# Substitutions in a minibinder against a DUF5615 domain-containing protein

The target is a DUF5615 domain-containing protein from Bacteroidota.

Target sequence: MKFLCDVHISYKLVNRLILLGFECIHVNNILNNWNTTDNEICSFADAGGFVVITKDADFRDSFLVRNTPKKLIKINLGNISNAELMDIIETNLAAIVKLDGYDSFLVEVDKNRLSYIAK

Starting minibinder: NIKLQKLVAKILDKWKEFKDKPIILYMKDGVLQTAYFDNGKDQAIIIVKIKDGDKLEIDKIKSKGDGKSTKKFKNFIKDVLKEVN

In silico complex, binder last:
Amino acid sequence: MKFLCDVHISYKLVNRLILLGFECIHVNNILNNWNTTDNEICSFADAGGFVVITKDADFRDSFLVRNTPKKLIKINLGNISNAELMDIIETNLAAIVKLDGYDSFLVEVDKNRLSYIAK
Amino acid sequence: NIKLQKLVAKILDKWKEFKDKPIILYMKDGVLQTAYFDNGKDQAIIIVKIKDGDKLEIDKIKSKGDGKSTKKFKNFIKDVLKEVN
């Protein structure tokens, strides 16, 4: 399972996922070679089989309406610490990795709830 | 809760065999809501709660449409619960 973190996701989460044995890149690592539109991020992620991690509702809306990005984790947490976000991701990682067998999925992360759509 | 997380992981792992039908899982405060939709024909919602002794039990079932798909989904959830409990 491979992750692409958008601009608002801390490098701390990127580094944690790498330490856990996943390929994980930050969108800033590709910005100079790309026009950084949401459409280009979606196209890059889908072509490479990356799971997009974002706080931006535009990606969630695009998943629901346009079926891109194919694989999305939407963080609905405004003011949580990076430590809290990393803990939530790690705690649920056993379920998240099971999504690798699906064609598309959306995980929404809130403080006291998670939701999964898989198809 | 560790048992709910294991239940979600097991559902997602086993549901791959039915991937033509989307599954929706919603987890909050010791409750798991499971739902599936079969192209506008059937829908089923099964609510699972943690009970005394950290045991997972079906709390409520809501369904609409043809009973065959709903029965298959109910049996699937029951079978997964047996494996996790």

All structures and outcomes here are computed predictions, and no affinity has been measured.

## p.Ala9Leu and p.Ile23Lys

Ala9, in the binder's first helix, rests against target Ala95, while Ile23, in its first strand, pairs backbones with target Ala118. Predicted affinity falls sharply from that of the starting design, which remains the reference. The mutant cannot be placed reliably. Leucine may crowd the target helix, or lysine may suit the strand edge poorly.

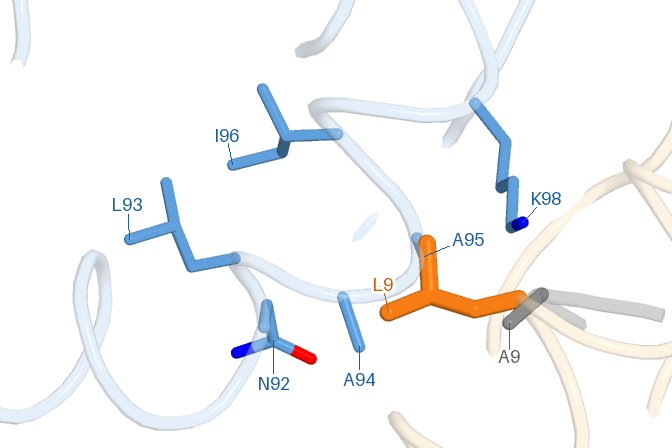
Binder p.Ala9Leu near target Ala95 and Lys98, overlaid on the reference pose, with the old side chain gray, the new one orange and target residues blue. Each close-up shows one of several predicted models, with close polar atoms joined by dashes; the text counts only contacts that most of the models share.

## p.Leu12Met and p.Leu25Gln

Binder Leu12 nestles among target Ala95, Leu99 and Tyr116. Binder Leu25 touches that tyrosine and pairs with its backbone. The calculation strongly disfavors this mutant and finds no convincing complex. Flexible methionine, polar glutamine or both may loosen the hydrophobic cluster.

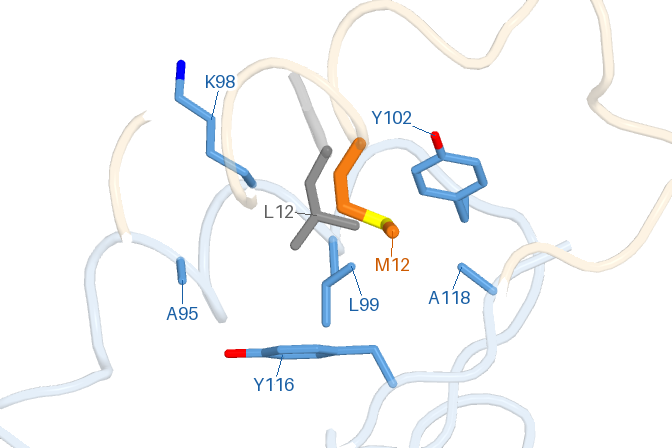
Binder p.Leu12Met among target Ala95, Leu99, Tyr102 and Tyr116.

## p.Leu12Trp and p.Tyr26Asn

Binder Leu12 changes again, alongside Tyr26, which lies against target Arg113 and hydrogen-bonds to it. By the model, binding becomes far less likely, with no dependable arrangement. Tryptophan may be too large for the leucine site, though asparagine could also contribute.

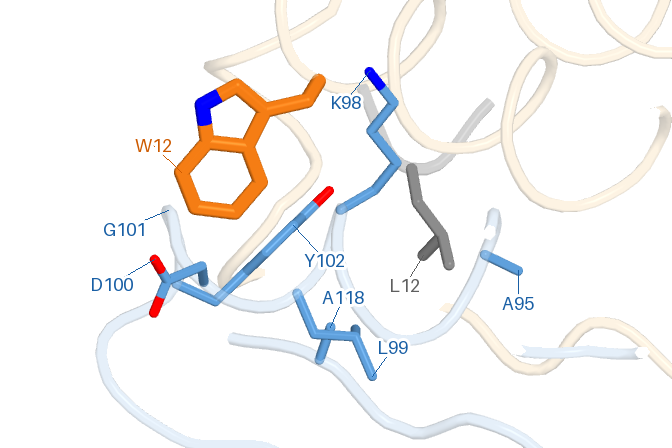
Binder p.Leu12Trp, overlaid on the reference pose, near target Ala95, Leu99 and Tyr102.

## p.Val8Leu and p.Ala9Leu

Binder Val8 and Ala9 contact target Tyr116 and Ala95, respectively. Enlarging both is expected to hurt badly, and the binder's position becomes uncertain. This face of the helix probably has little spare room.

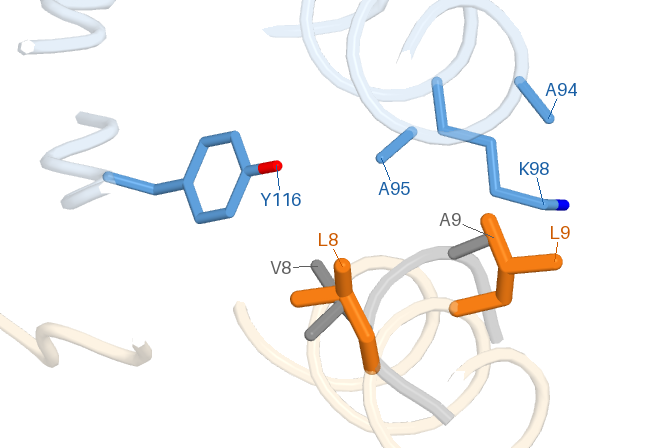
Binder p.Val8Leu and p.Ala9Leu facing target Ala95, Lys98 and Tyr116.

## p.Ile11Trp and p.Lys28Gln

Binder Ile11 only grazes target Tyr102, and binder Lys28 lies along target Arg113. Predicted affinity decreases greatly. No trustworthy complex shows whether the added ring or the lost charge is responsible.

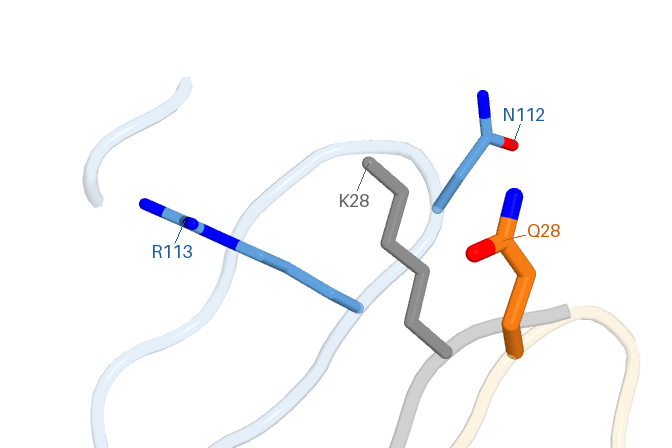
Binder p.Lys28Gln beside target Asn112 and Arg113, overlaid on the reference pose.

## p.Tyr26Leu and p.Asp42Tyr

Binder Tyr26 touches and hydrogen-bonds to target Arg113, whereas Asp42, in the binder's third strand, has no consistent target contact. The calculation favors the pair, and this mutant becomes the reference.

Binder Leu26 gives up the hydrogen bond but contacts both Arg113 and Ser115 of the target, so it may fit the strand's surface better. Binder Tyr42 finds no steady partner, although an indirect contribution cannot be excluded.

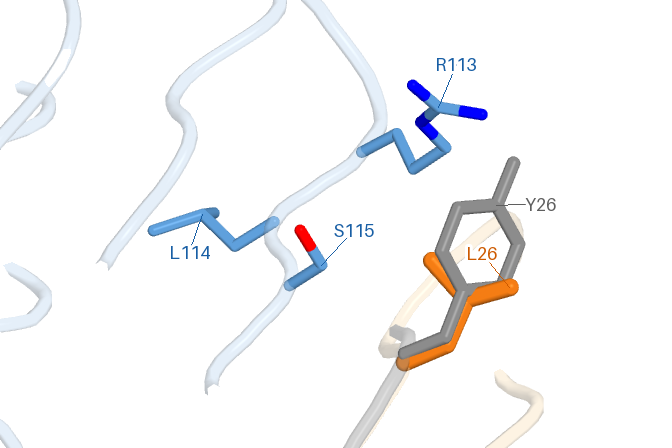
Binder p.Tyr26Leu across from target Arg113, Leu114 and Ser115.

## p.Val8Leu and p.Leu25Glu

In the new reference, binder Val8 touches target Ala95 and Tyr116, and binder Leu25 still pairs with that tyrosine. The mutant is predicted to be much less likely to bind and has no reliable placement. Burying a carboxylate could be costly, as could extra bulk on the helix.

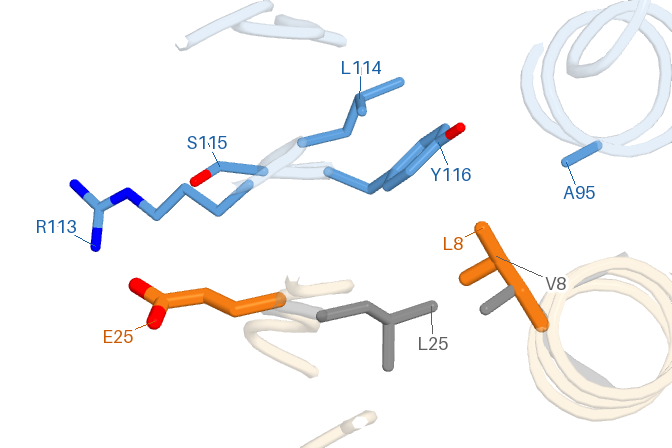
Binder p.Val8Leu and p.Leu25Glu near target Ala95, Ser115 and Tyr116.

## p.Leu12Met and p.Leu25His

Both binder leucines contact target Tyr116, with Leu12 also reaching target Ala95, Leu99 and Tyr102. A large drop in predicted affinity follows, leaving the complex unresolved. Histidine may be too polar here, but the accompanying methionine again prevents assigning the loss.

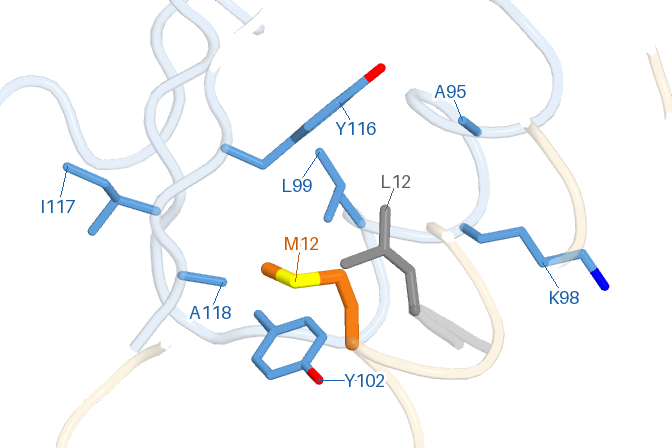
Binder p.Leu12Met with target Leu99, Tyr102, Tyr116 and Ala118.

## p.Val8Met and p.Leu25Pro

Binder Val8 and Leu25 meet target Tyr116 from helix and strand. The calculation weighs heavily against this mutant and settles on no clear pose. Proline lacks the amide hydrogen used in strand pairing, making it a plausible cause, though methionine may also crowd the site.

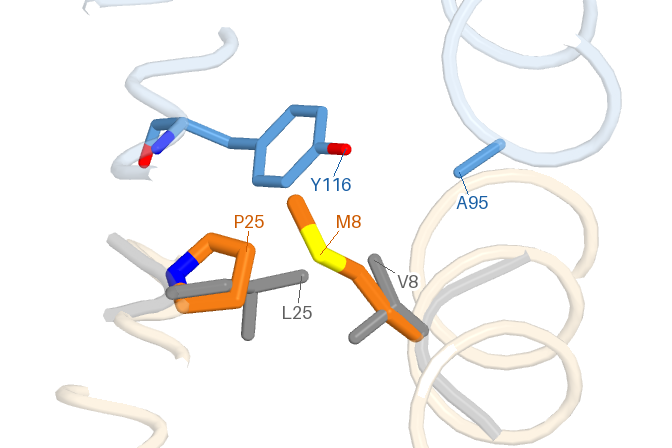
Binder p.Val8Met and p.Leu25Pro near target Ala95 and Tyr116, overlaid on the reference pose.

## p.Gln5Asn and p.Lys21Glu

Binder Gln5 brushes target Thr91 and Asn92, while Lys21, in a binder loop, makes no lasting target contact. Predicted affinity increases, and both substitutions join the reference.

Binder Asn5 hydrogen-bonds to the backbone of target Thr91, and binder Ile23 now also nestles against target Ala118. The shorter side chain may position its amide better. Binder Glu21 has no steady target contact, but its share of the gain is not isolated.

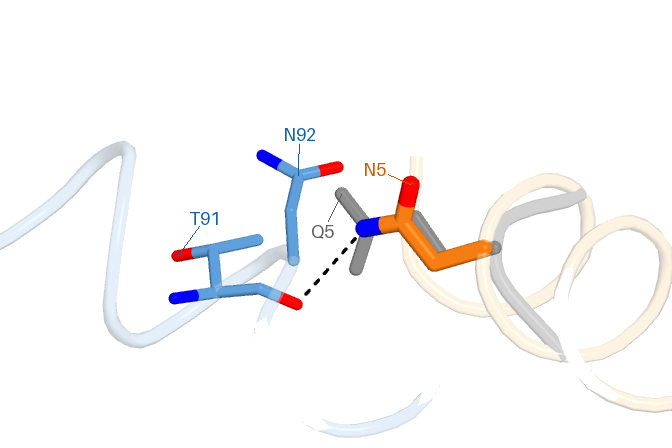
Binder p.Gln5Asn next to target Thr91 and Asn92.

## p.Trp15Phe and p.Met27Asp

Binder Trp15 skims target Tyr102, and binder Met27 both touches target Leu114 and pairs with its backbone. The model makes binding far less likely.

Binder Asp27 pairs with target Ala118 instead, and binder Phe15 lightly contacts target Arg113, indicating a rearranged complex. Hydrogen bonds from binder Asn5 and Lys16 disappear, as does the packing of binder Ile23. Aspartate may be unwelcome beside the target's hydrophobic Leu114.

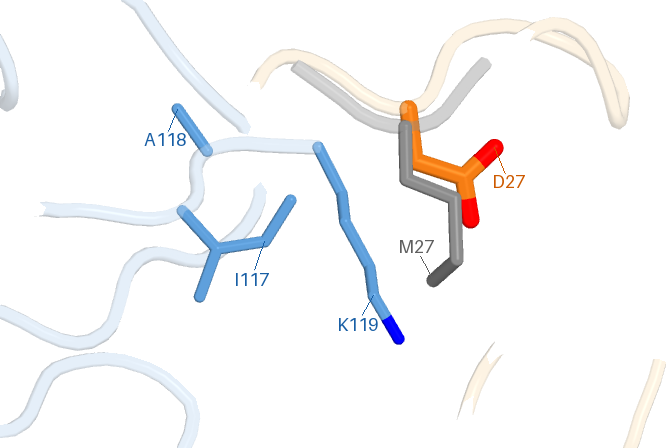
Binder p.Met27Asp near target Ile117, Ala118 and Lys119, with the reference binder overlaid on the mutant pose.

## p.Asn5His and p.Pro22Asp

Binder Asn5 bonds to the target backbone at Thr91, and binder Pro22 leans on target Lys119. These substitutions are expected to hurt severely, and no credible complex emerges. Histidine may not reproduce the hydrogen bond, or losing proline may loosen the loop leading into the strand.

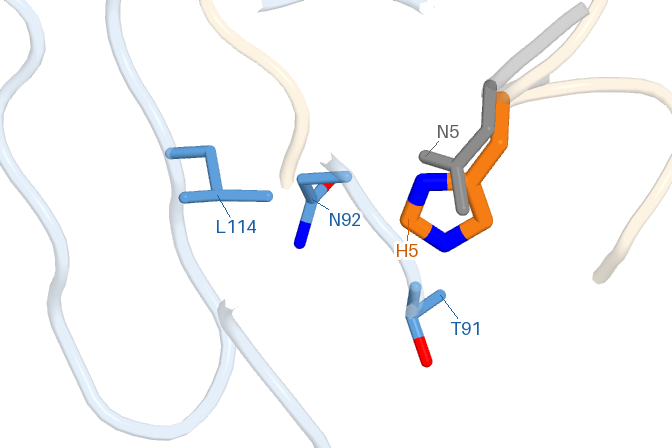
Binder p.Asn5His near target Thr91, Asn92 and Leu114.

## p.Trp15Phe and p.Pro22Val

Binder Trp15 has only marginal contact with target Tyr102, while binder Pro22 meets target Lys119. Predicted affinity decreases.

The new phenylalanine and valine sit against those same respective partners. Binder Leu12 trades packing on target Tyr102 for Tyr116, binder Lys16 moves its hydrogen bonding from target Gly101 to Lys98 and Tyr102, and binder Asn5 loses its bond. A shifted helix may explain the cost. Since this loss is milder, phenylalanine alone probably does not account for the earlier result with p.Met27Asp.

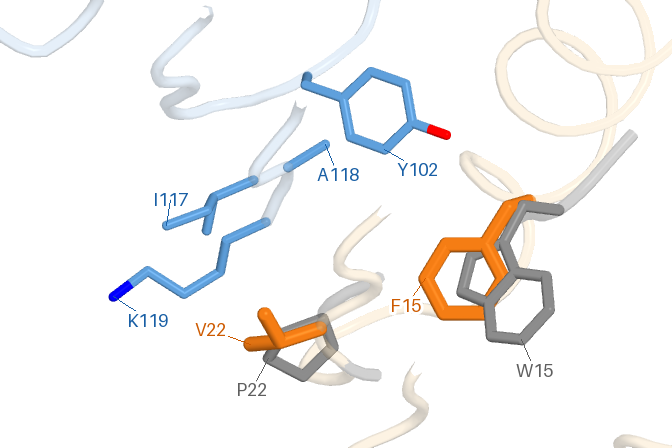
Binder p.Trp15Phe and p.Pro22Val with target Tyr102, Ala118 and Lys119.

## p.Asp13Leu and p.Ile23Met

Binder Asp13 forms a salt bridge with target Lys98, and binder Ile23 touches and pairs with target Ala118. The mutant is strongly disfavored by the calculation, with no reliable geometry. Leucine cannot keep the salt bridge, and methionine lacks the β-branching that suits strands. Either could matter.

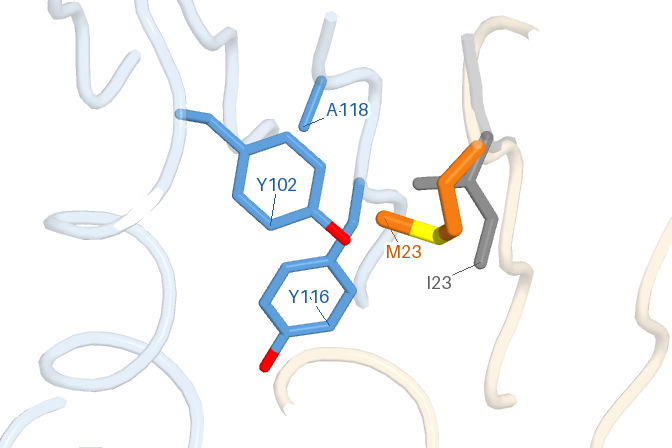
Binder p.Ile23Met among target Tyr102, Tyr116 and Ala118.

## p.Met27Asp and p.Asn39Gly

Binder Met27 lies against target Leu114, while Asn39, in a binder loop, has no regular target partner. Predicted affinity plunges, and the docking is uncertain. The recurring aspartate is the likelier cause, although glycine could affect the fold.

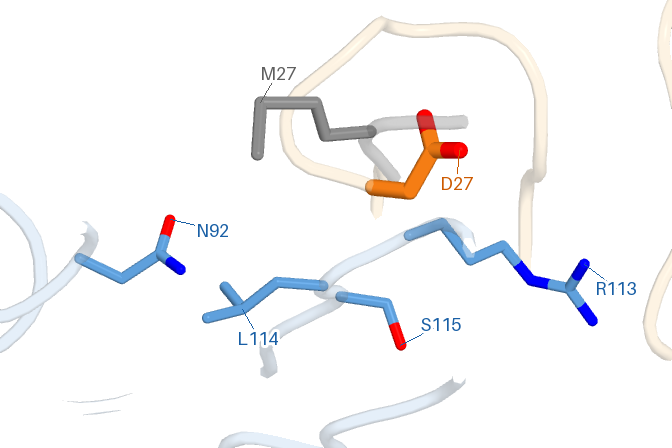
Binder p.Met27Asp near target Asn92, Arg113 and Leu114.

## p.Asn5Gln and p.Met27Gln

Binder Asn5 hydrogen-bonds to target Thr91, and binder Met27 engages target Leu114. Replacing both with glutamine makes binding much less likely, by the model.

Binder Gln5 now touches and bonds to target Asn92. Binder Gln27 keeps the backbone pairing but loses the packing against target Leu114. This suggests that position 27 needs a hydrophobic side chain, though the reversion at position 5 may add to the loss.

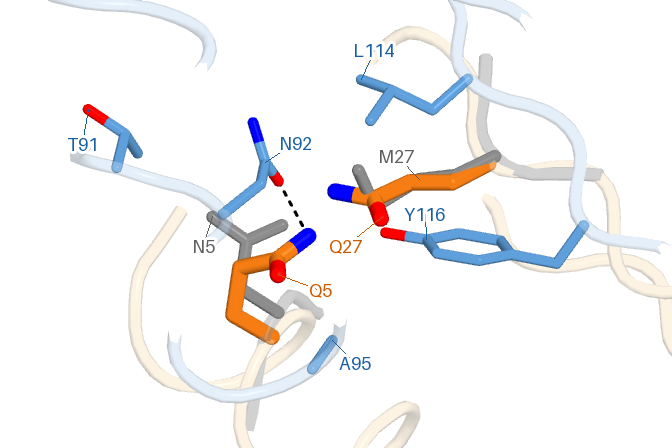
Binder p.Asn5Gln and p.Met27Gln with target Thr91, Asn92 and Leu114.

## p.Val8Leu and p.Ile23Val

Binder Val8 contacts target Ala95 and Tyr116, and binder Ile23 contacts target Ala118. Computed affinity decreases steeply.

Both replacements keep those partners, and binder Val23 adds target Tyr102, but binder Met27 no longer packs against target Leu114. Leucine might wedge the helix outward, although these modest contact changes do not fully explain so large a loss.

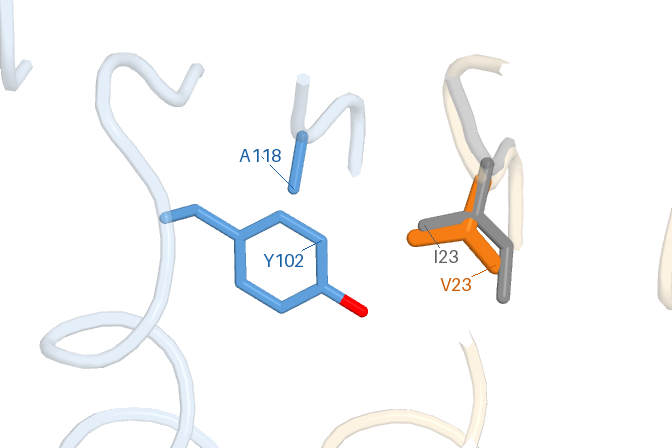
Binder p.Ile23Val beside target Tyr102 and Ala118.

## p.Met27Asp and p.Val48Ala

Binder Met27 adjoins target Leu114, whereas Val48, in the binder's third strand, has no persistent target contact. The calculation heavily disfavors the mutant and cannot position it with confidence. Alanine might weaken the fold, but large losses with different companion substitutions implicate aspartate.

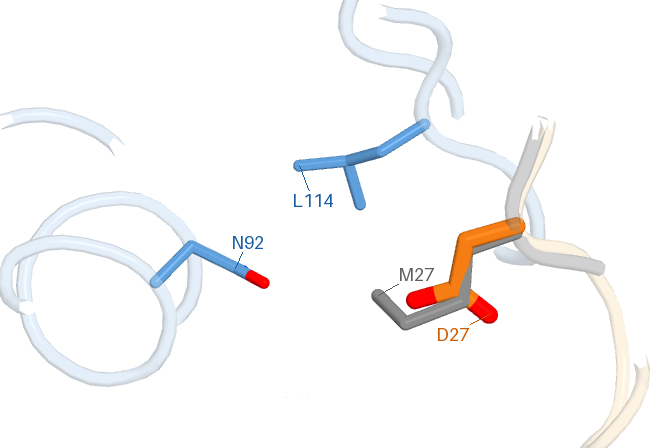
Binder p.Met27Asp near target Asn92 and Leu114, overlaid on the reference pose.

## Carried forward: p.Gln5Asn, p.Lys21Glu, p.Tyr26Leu and p.Asp42Tyr

The best design combines these four substitutions. The calculation favors it greatly over the start and predicts its interface with confidence.

Final sequence: NIKLNKLVAKILDKWKEFKDEPIILLMKDGVLQTAYFDNGKYQAIIIVKIKDGDKLEIDKIKSKGDGKSTKKFKNFIKDVLKEVN

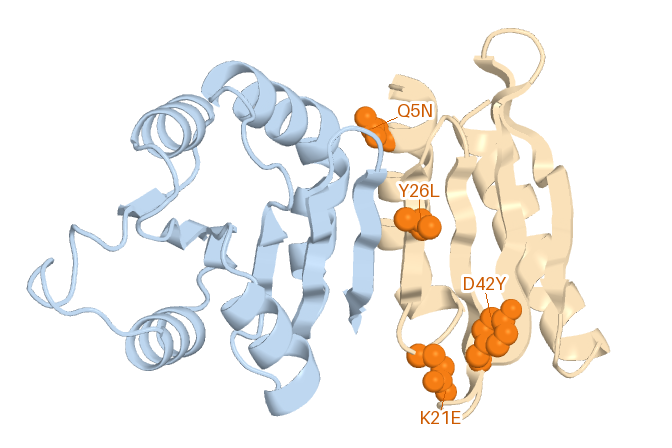
The final complex, with the target pale blue, the binder pale orange and side chains that differ from the start as orange spheres.

## What the target wants from a binder

The predictions favor a strand and a helix working together. Binder Ile23, Leu25 and Met27 pair backbones with target Ala118, Tyr116 and Leu114, respectively, and add hydrophobic packing. Binder Pro22, Ile24 and Lys28 extend the contact to target Lys119, Ile117 and Arg113. Leucine at binder position 26 is favored, at least alongside p.Asp42Tyr, so a hydrogen bond there appears dispensable.

On the binder helix, the favored pattern is compact Val8 and Ala9 against target Ala95, with Leu12 among target Ala95, Leu99 and Tyr102. Polar binder residues border this patch: Asp13 forms a salt bridge with target Lys98, while Asn5 and Lys16 bond to the target backbone at Thr91 and Gly101.

The predictions argue against added bulk at binder positions 8, 9 and 12, polar residues or proline at 25, and polar residues at 27, especially aspartate. Because every mutant carries two substitutions, these preferences remain inferences, firmest where a loss recurs with different companions.